Nanobody design against a STAS/SEC14 domain

Target, a STAS/SEC14 domain-containing protein from Pseudomonadota: MGHTVFLSDCGRFVGCRVHEDVTIERARRFTEDTVAFGKARRITLFLYDVRGARNIETVFHNYRFANEDMARLNVNRAGSVAVVTDPDDHSHDFVETAVRNAGYDVRMFGDYDSAVCWLLTRQRPALGAQQ

Starting nanobody: EVQLVESGGGLVRAGGSLRLSCAASLRTFTYSIVGMGWFRQDPGKEREFVAAIRWSDGSISYPDSVKGRFTISKDNARNAVYLQMNNLKPEDTAVYYCAVLLFNRVSKTFPIYWGQGTQVTVSS

Co-folded model of the target and the binder:
Amino acid sequence: MGHTVFLSDCGRFVGCRVHEDVTIERARRFTEDTVAFGKARRITLFLYDVRGARNIETVFHNYRFANEDMARLNVNRAGSVAVVTDPDDHSHDFVETAVRNAGYDVRMFGDYDSAVCWLLTRQRPALGAQQ
Amino acid sequence: EVQLVESGGGLVRAGGSLRLSCAASLRTFTYSIVGMGWFRQDPGKEREFVAAIRWSDGSISYPDSVKGRFTISKDNARNAVYLQMNNLKPEDTAVYYCAVLLFNRVSKTFPIYWGQGTQVTVSS
């Protein structure tokens, strides 16, 4: 199995640990599974752990993923996504930029704890009225 | 604005070789190249990925159908890519399109431009 979808211990985000190098077909599959898992639980915060997995897909296919596949897979634009990479792994840089430019709240981190910390700041109970 | 000029197609017998060329004419103050590549299309079908090269680190990708037979290379000074196609088979017959993915520094967008296409025909 190329990926593992899980509910965080705190219950506030869904995680996906990616075990294989990323191709567009693998990205579609792990995104679809992760989105479905989160939707069933009404969770809008996601963490993708790609440490040890390189993005080996073309820039053209990564561009299509960001601008076409994410919408087809019903990725929630109101949600937030943290991506955990190895600090020296730059293979995911373009897809993060393309996804962010497509209007999704995504950010990359070099360690798991920083990613979780940021991700939990993105969900606030009903804050719009208290400013 | 941005133009891709393709060349090098033609008719060749099975087992033969062809080399495709593609050069991007663009304003370097406005654009940087993210990647370039080649796609091919049979009539009535969607374009199929053939080869791509990432500009930043030179990473190269091929589908299994051409791996070991086709080689993509780039020339940074000319904003060009080349596709060396060896051991050609009749199933490689298609119109071959060059593509460039750019970053536009002014608009902050990632436009894709396509060449006019060049016919490659591989006869038995």
């Amino acid at each position: 199995m190329g990926h593992t979808v899980f509910l965080s211990d705190c219950g506030r985000f869904v995680g996906c640990r990616v075990h294989e190098d990323v191709t567009i077909e693998r990205a579609r599959r792990f995104t679809e599974d992760t989105v479905a898992f989160g939707k069933a639980r009404r969770i809008t915060l996601f963490l993708y752990d790609v440490r040890g997995a390189r993005n080996i897909e073309t820039v053209f296919h990564n561009y299509r993923f960001a601008n076409e596949d994410m919408a087809r897979l019903n990725v929630n634009r109101a949600g937030s996504v943290a991506v955990v990479t190895d600090p020296d792994d730059h293979s995911h840089d373009f897809v993060e930029t393309a996804v962010r430019n497509a209007g999704y709240d995504v950010r990359m981190f070099g360690d798991y704890d920083s990613a979780v910390c940021w991700l939990l700041t993105r969900q606030r109970p009903a804050l719009g009225a208290q400013q | 604005e941005v133009q891709l000029v393709e060349s090098g197609g033609g008719l060749v017998r099975a087992g033969g070789s062809l080399r495709l060329s593609c050069a991007a004419s663009l304003r370097t103050f406005t654009y940087s190249i993210v990647g370039m590549g080649w796609f091919r299309q049979d009539p009535g079908k969607e374009r199929e990925f053939v080869a791509a090269i990432r500009w930043s680190d030179g990473s190269i990708s091929y589908p299994d159908s051409v791996k070991g037979r086709f080689t993509i290379s780039k020339d940074n000074a000319r904003n060009a890519v080349y596709l060396q196609m060896n051991n050609l088979k009749p199933e490689d017959t298609a119109v071959y399109y060059c593509a460039v993915l750019l970053f536009n520094r002014v608009s902050k967008t990632f436009p894709i431009y396509w060449g006019q296409g060049t016919q490659v025909t591989v006869s038995s």

The target site comprises helical V59, F60, H61, Y63, S91, F94, T97, A98 and N101, with loop residues T23 and R54 through T58. Numbering is sequential along each chain. All structures and outcomes here are computed predictions, untested by experiment. Each mutant carries a swap in the nanobody and is compared with the incumbent, the best design so far.

1. Problem: What does V100M do in CDR3? Solution: It is predicted to be harmful. Valine only grazes target F60, and with methionine no reliable complex emerges. The longer side chain may fit poorly here.

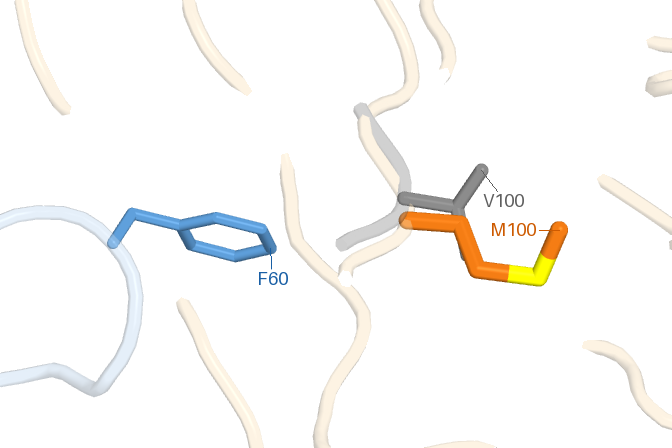
V100M beside target F60, with the old side chain gray, the new one orange and target residues blue. These views use one predicted model apiece and draw its polar contacts as dashes; the text counts only contacts that most of the models share.

2. Problem: How does G35D in CDR1 fare? Solution: It comes out behind in the prediction. Glycine brushes target V59 and F60, while the aspartate mutant finds no convincing placement. Burying a charge beside these hydrophobic residues is probably costly.

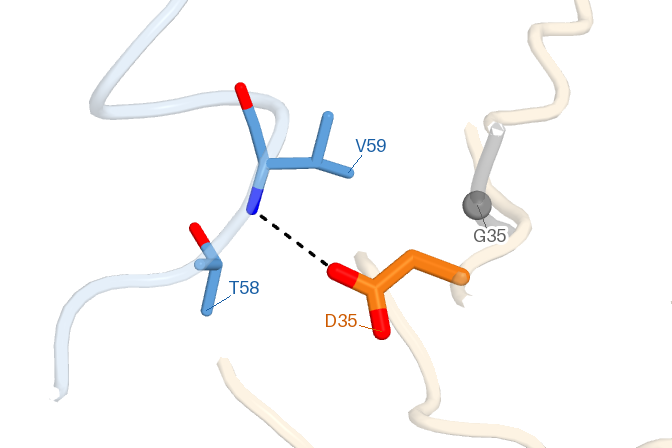
G35D with target T58 and V59.

3. Problem: Does A99V in CDR3 help or hurt? Solution: It is expected to hurt. Alanine rests against target F60, and valine leaves the binding arrangement uncertain, suggesting little room beyond a methyl group.

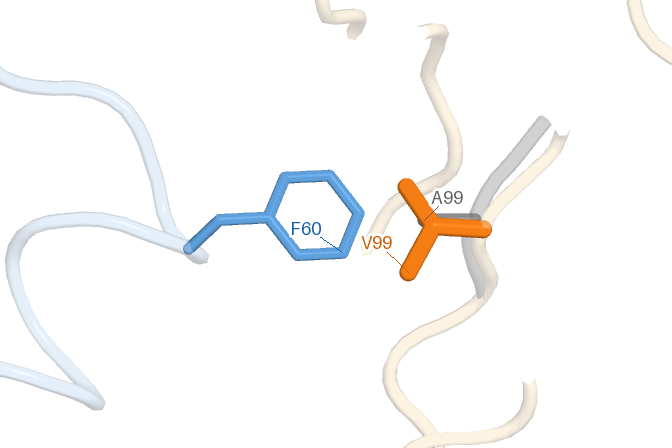
A99V with target F60.

4. Problem: What follows from R54Q in CDR2? Solution: The mutant is predicted to bind more weakly. Arginine hydrogen-bonds to the backbone of target E57 and lies against target V59. Glutamine yields no dependable complex, perhaps because it lacks that reach.

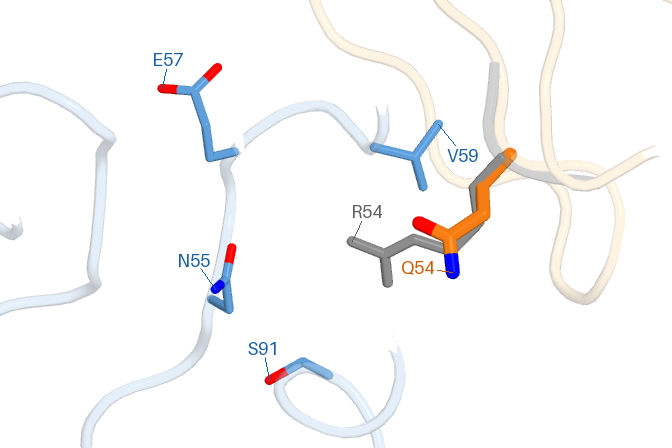
R54Q laid onto the earlier design's pose, with target N55, E57, V59 and S91.

5. Problem: What does F110L do in CDR3? Solution: It is predicted to boost binding and becomes the incumbent. Leucine keeps phenylalanine's contacts with target Y63, F94 and N101, and trades T97 for A98. A smaller, flexible hydrophobic group may settle better against this helical surface.

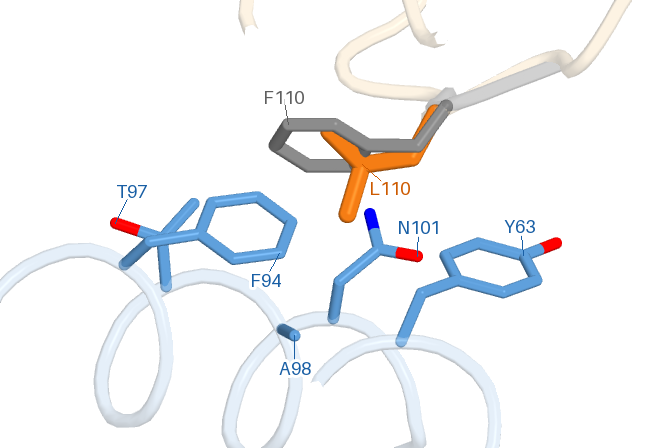
F110L with target Y63, F94, T97, A98 and N101.

6. Problem: How does S61R in CDR2 compare? Solution: It comes out ahead in the prediction and is carried forward with F110L. Serine hardly reaches target I56 and T58. Arginine lies along both and target E57, forming a salt bridge with the glutamate, so length and charge plausibly both contribute. Binder R54 also gains a hydrogen bond to the backbone of target N55, and binder L110 meets target T97.

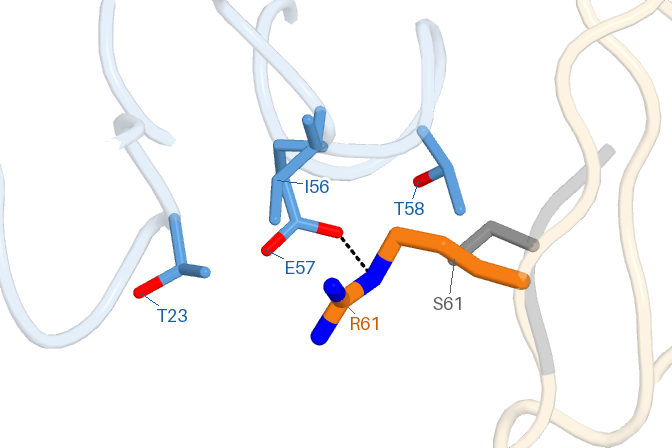
S61R with target T23, I56, E57 and T58.

7. Problem: What is the effect of R54S in CDR2? Solution: It is predicted to diminish binding sharply. Serine gives up the backbone hydrogen bond to target N55 and contact with target S91, and scarcely reaches target V59. Binder R61 gains a hydrogen bond to target I56's backbone but loses its salt bridge, and binder L110 leaves target T97. These losses apparently outweigh removing a positive charge near the target's own R54.

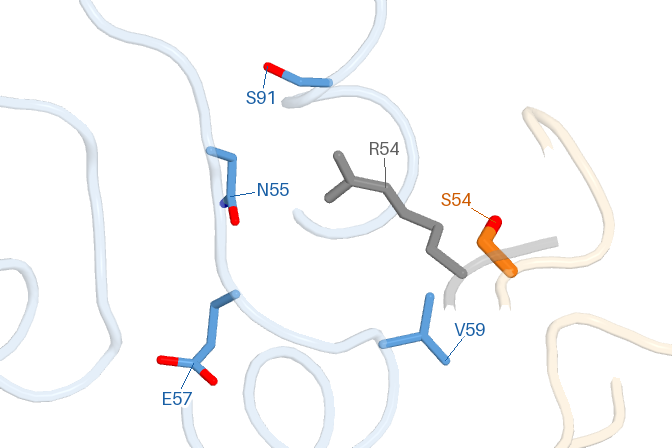
R54S with target N55, E57, V59 and S91.

8. Problem: How does R54Q fare in the current incumbent? Solution: It falls far behind in the prediction. Glutamine retains contact with target V59, but not with N55 or S91. Binder R61 gains a hydrogen bond to target I56's backbone and stops nestling against target E57. Neither shorter, neutral residue seems able to replace arginine's long hydrogen-bonding arm.

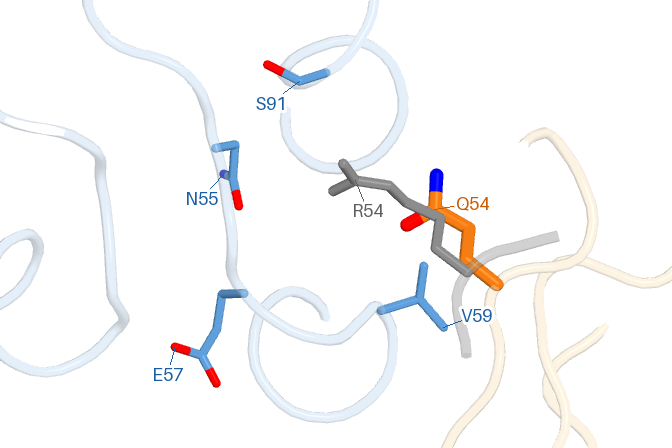
R54Q with target N55, E57, V59 and S91.

9. Problem: What does A99L do in CDR3? Solution: It is predicted to be harmful. Leucine touches target F60 just as alanine does, so the contacts offer no explanation. Crowding would fit both this result and valine's.

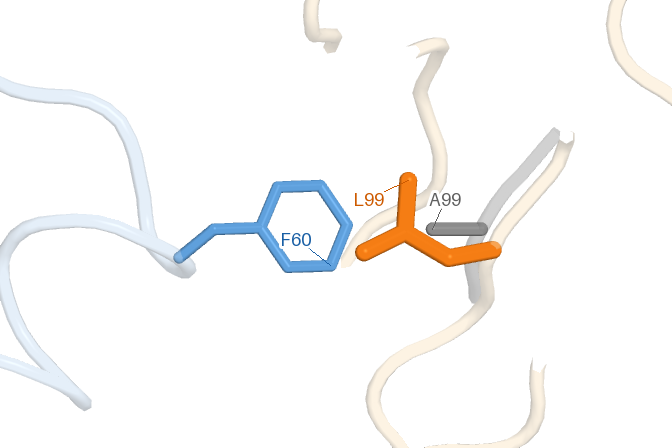
A99L with target F60.

10. Problem: Does I112K in CDR3 help or hurt? Solution: It is expected to hurt badly. Isoleucine sits against target F60 and Y63, whereas lysine gives no trustworthy complex. A charged tip probably suits this aromatic patch poorly.

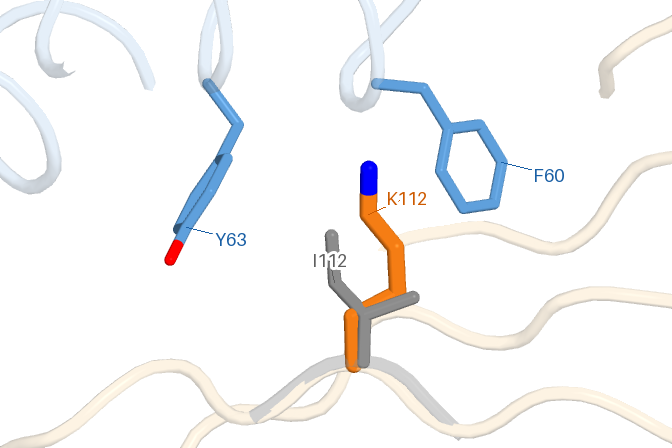
I112K laid onto the earlier design's pose, with target F60 and Y63.

11. Problem: What follows from R61L in CDR2? Solution: The mutant is predicted to bind much more weakly. Arginine spans target I56, E57 and T58; with leucine, the placement becomes unreliable. Leucine cannot form the salt bridge, and since serine allowed a complex, a branched hydrophobic group may also be awkward here.

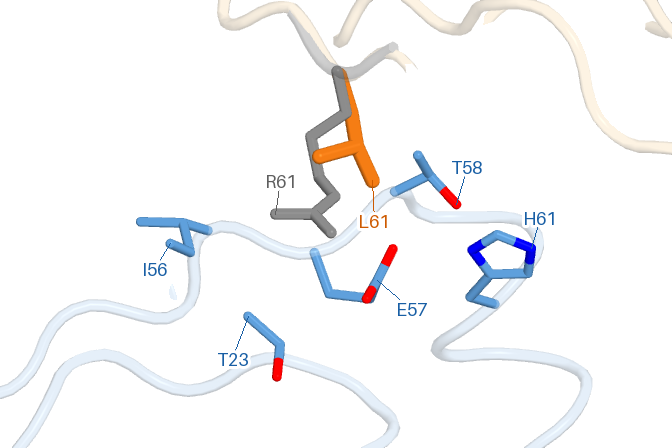
R61L laid onto the earlier design's pose, with target T23, I56, E57, T58 and H61.

12. Problem: How does S59L in CDR2 compare? Solution: It is predicted to bind more tightly and becomes the incumbent. Serine has no consistent partner, while leucine reaches target I56, likely adding useful hydrophobic contact. Binder R61 gains a hydrogen bond to that residue's backbone and no longer lies against target E57, though the salt bridge persists.

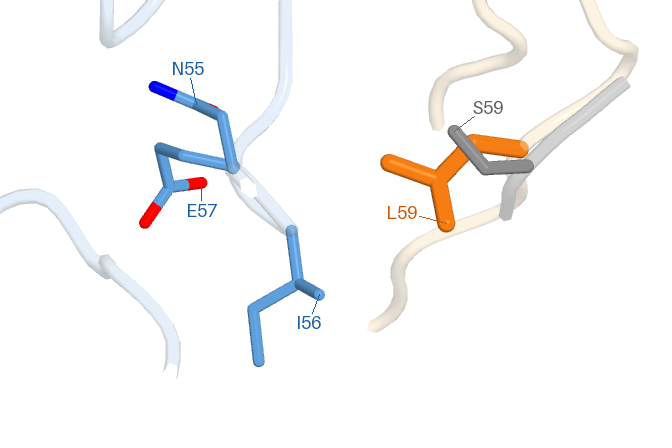
S59L with target N55, I56 and E57.

13. Problem: What does W55L do in CDR2? Solution: It is predicted to be harmless, with no clear gain, so the incumbent stays. Neither side chain steadily touches the target. Binder R54 exchanges its hydrogen bond to target S91's backbone for bonds to target N55 and the E57 backbone, apparently an even trade.

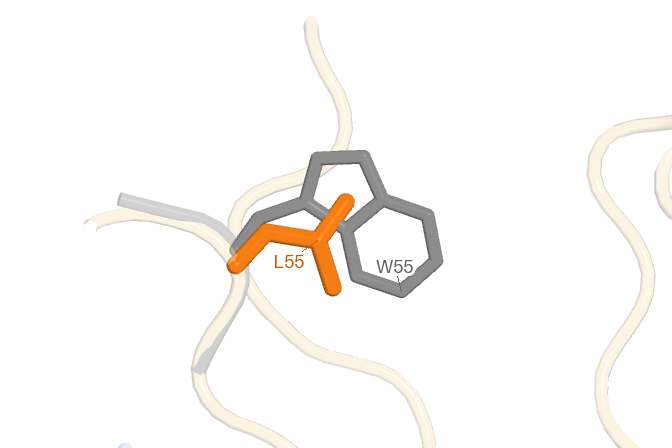
W55L, with no target residue close enough to be drawn.

14. Problem: What is the effect of L101F in CDR3? Solution: It is predicted to diminish binding greatly. Leucine nests among target V59, F60, Y63 and F94, and phenylalanine produces no credible complex. The rigid ring may overfill this space.

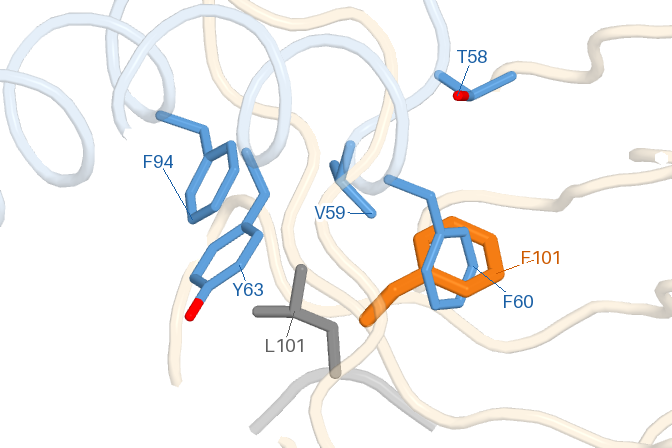
L101F laid onto the earlier design's pose, with target T58, V59, F60, Y63 and F94.

15. Problem: How does K108L in CDR3 fare? Solution: It comes out far behind in the prediction, without a settled placement. Lysine hydrogen-bonds to target N101 through its own backbone, which leucine could also do, so the contacts leave this unexplained.

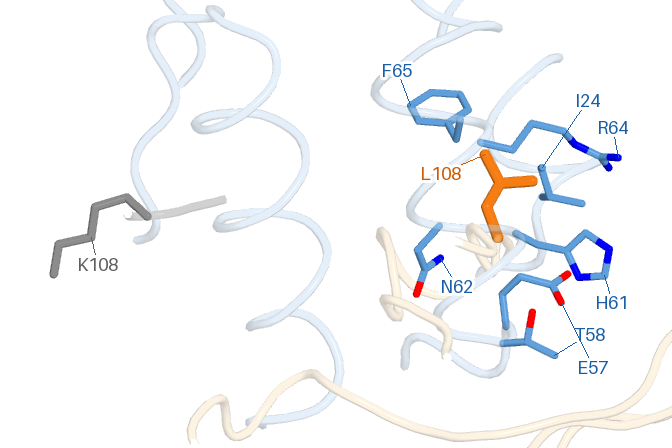
K108L laid onto the earlier design's pose, with target I24, E57, T58, H61, N62, R64 and F65.

16. Problem: What does V100Y do in CDR3? Solution: It is predicted to be very harmful. Valine's light touch on target F60 gives way to an uncertain complex. As with methionine, extra bulk may disturb the base of the loop.

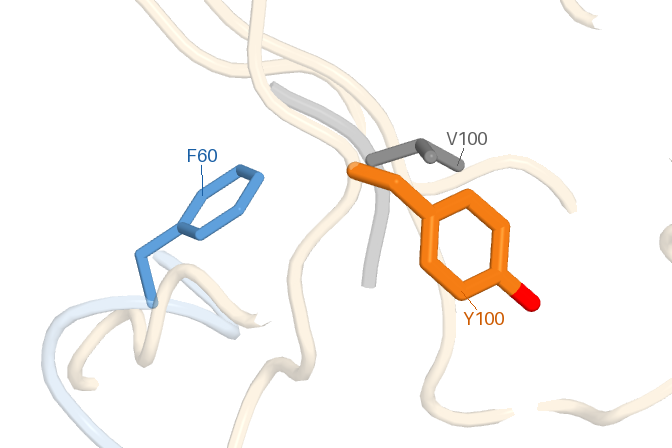
V100Y laid onto the earlier design's pose, with target F60.

The best design, S59L+S61R+F110L, comes out far ahead of the start in the prediction, with a confidently modelled interface.

Final sequence: EVQLVESGGGLVRAGGSLRLSCAASLRTFTYSIVGMGWFRQDPGKEREFVAAIRWSDGLIRYPDSVKGRFTISKDNARNAVYLQMNNLKPEDTAVYYCAVLLFNRVSKTLPIYWGQGTQVTVSS

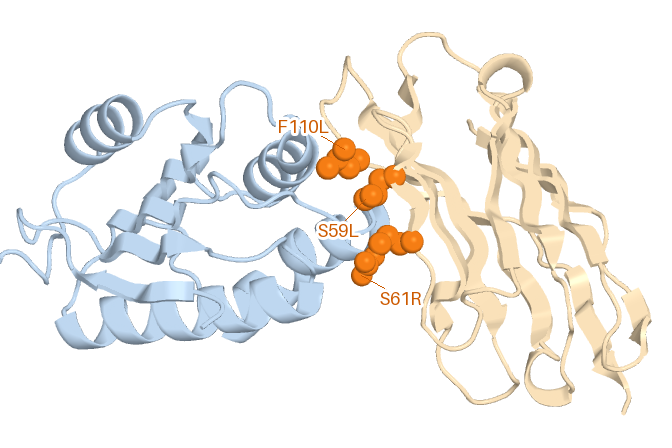
The whole final complex, with the target pale blue, the binder pale orange and side chains that differ from the start as orange spheres.

The predictions favor closely fitted hydrophobic side chains over the target's helical patch of V59, F60, Y63 and F94. Binder V34, L101, L110 and I112 cover it, with leucine preferred to phenylalanine at both 101 and 110. Binder F39, A52 and A99 surround target F60, while binder F49 meets target T58 and H61. Along the target's N55 to T58 loop, the predictions favor long side chains: binder R54 for backbone hydrogen bonds, binder R61 for the salt bridge to target E57, and binder L59 against target I56. They disfavor enlarging binder A99 or V100, placing charge at binder 35 or 112, shortening either arginine, and swapping binder K108 for leucine.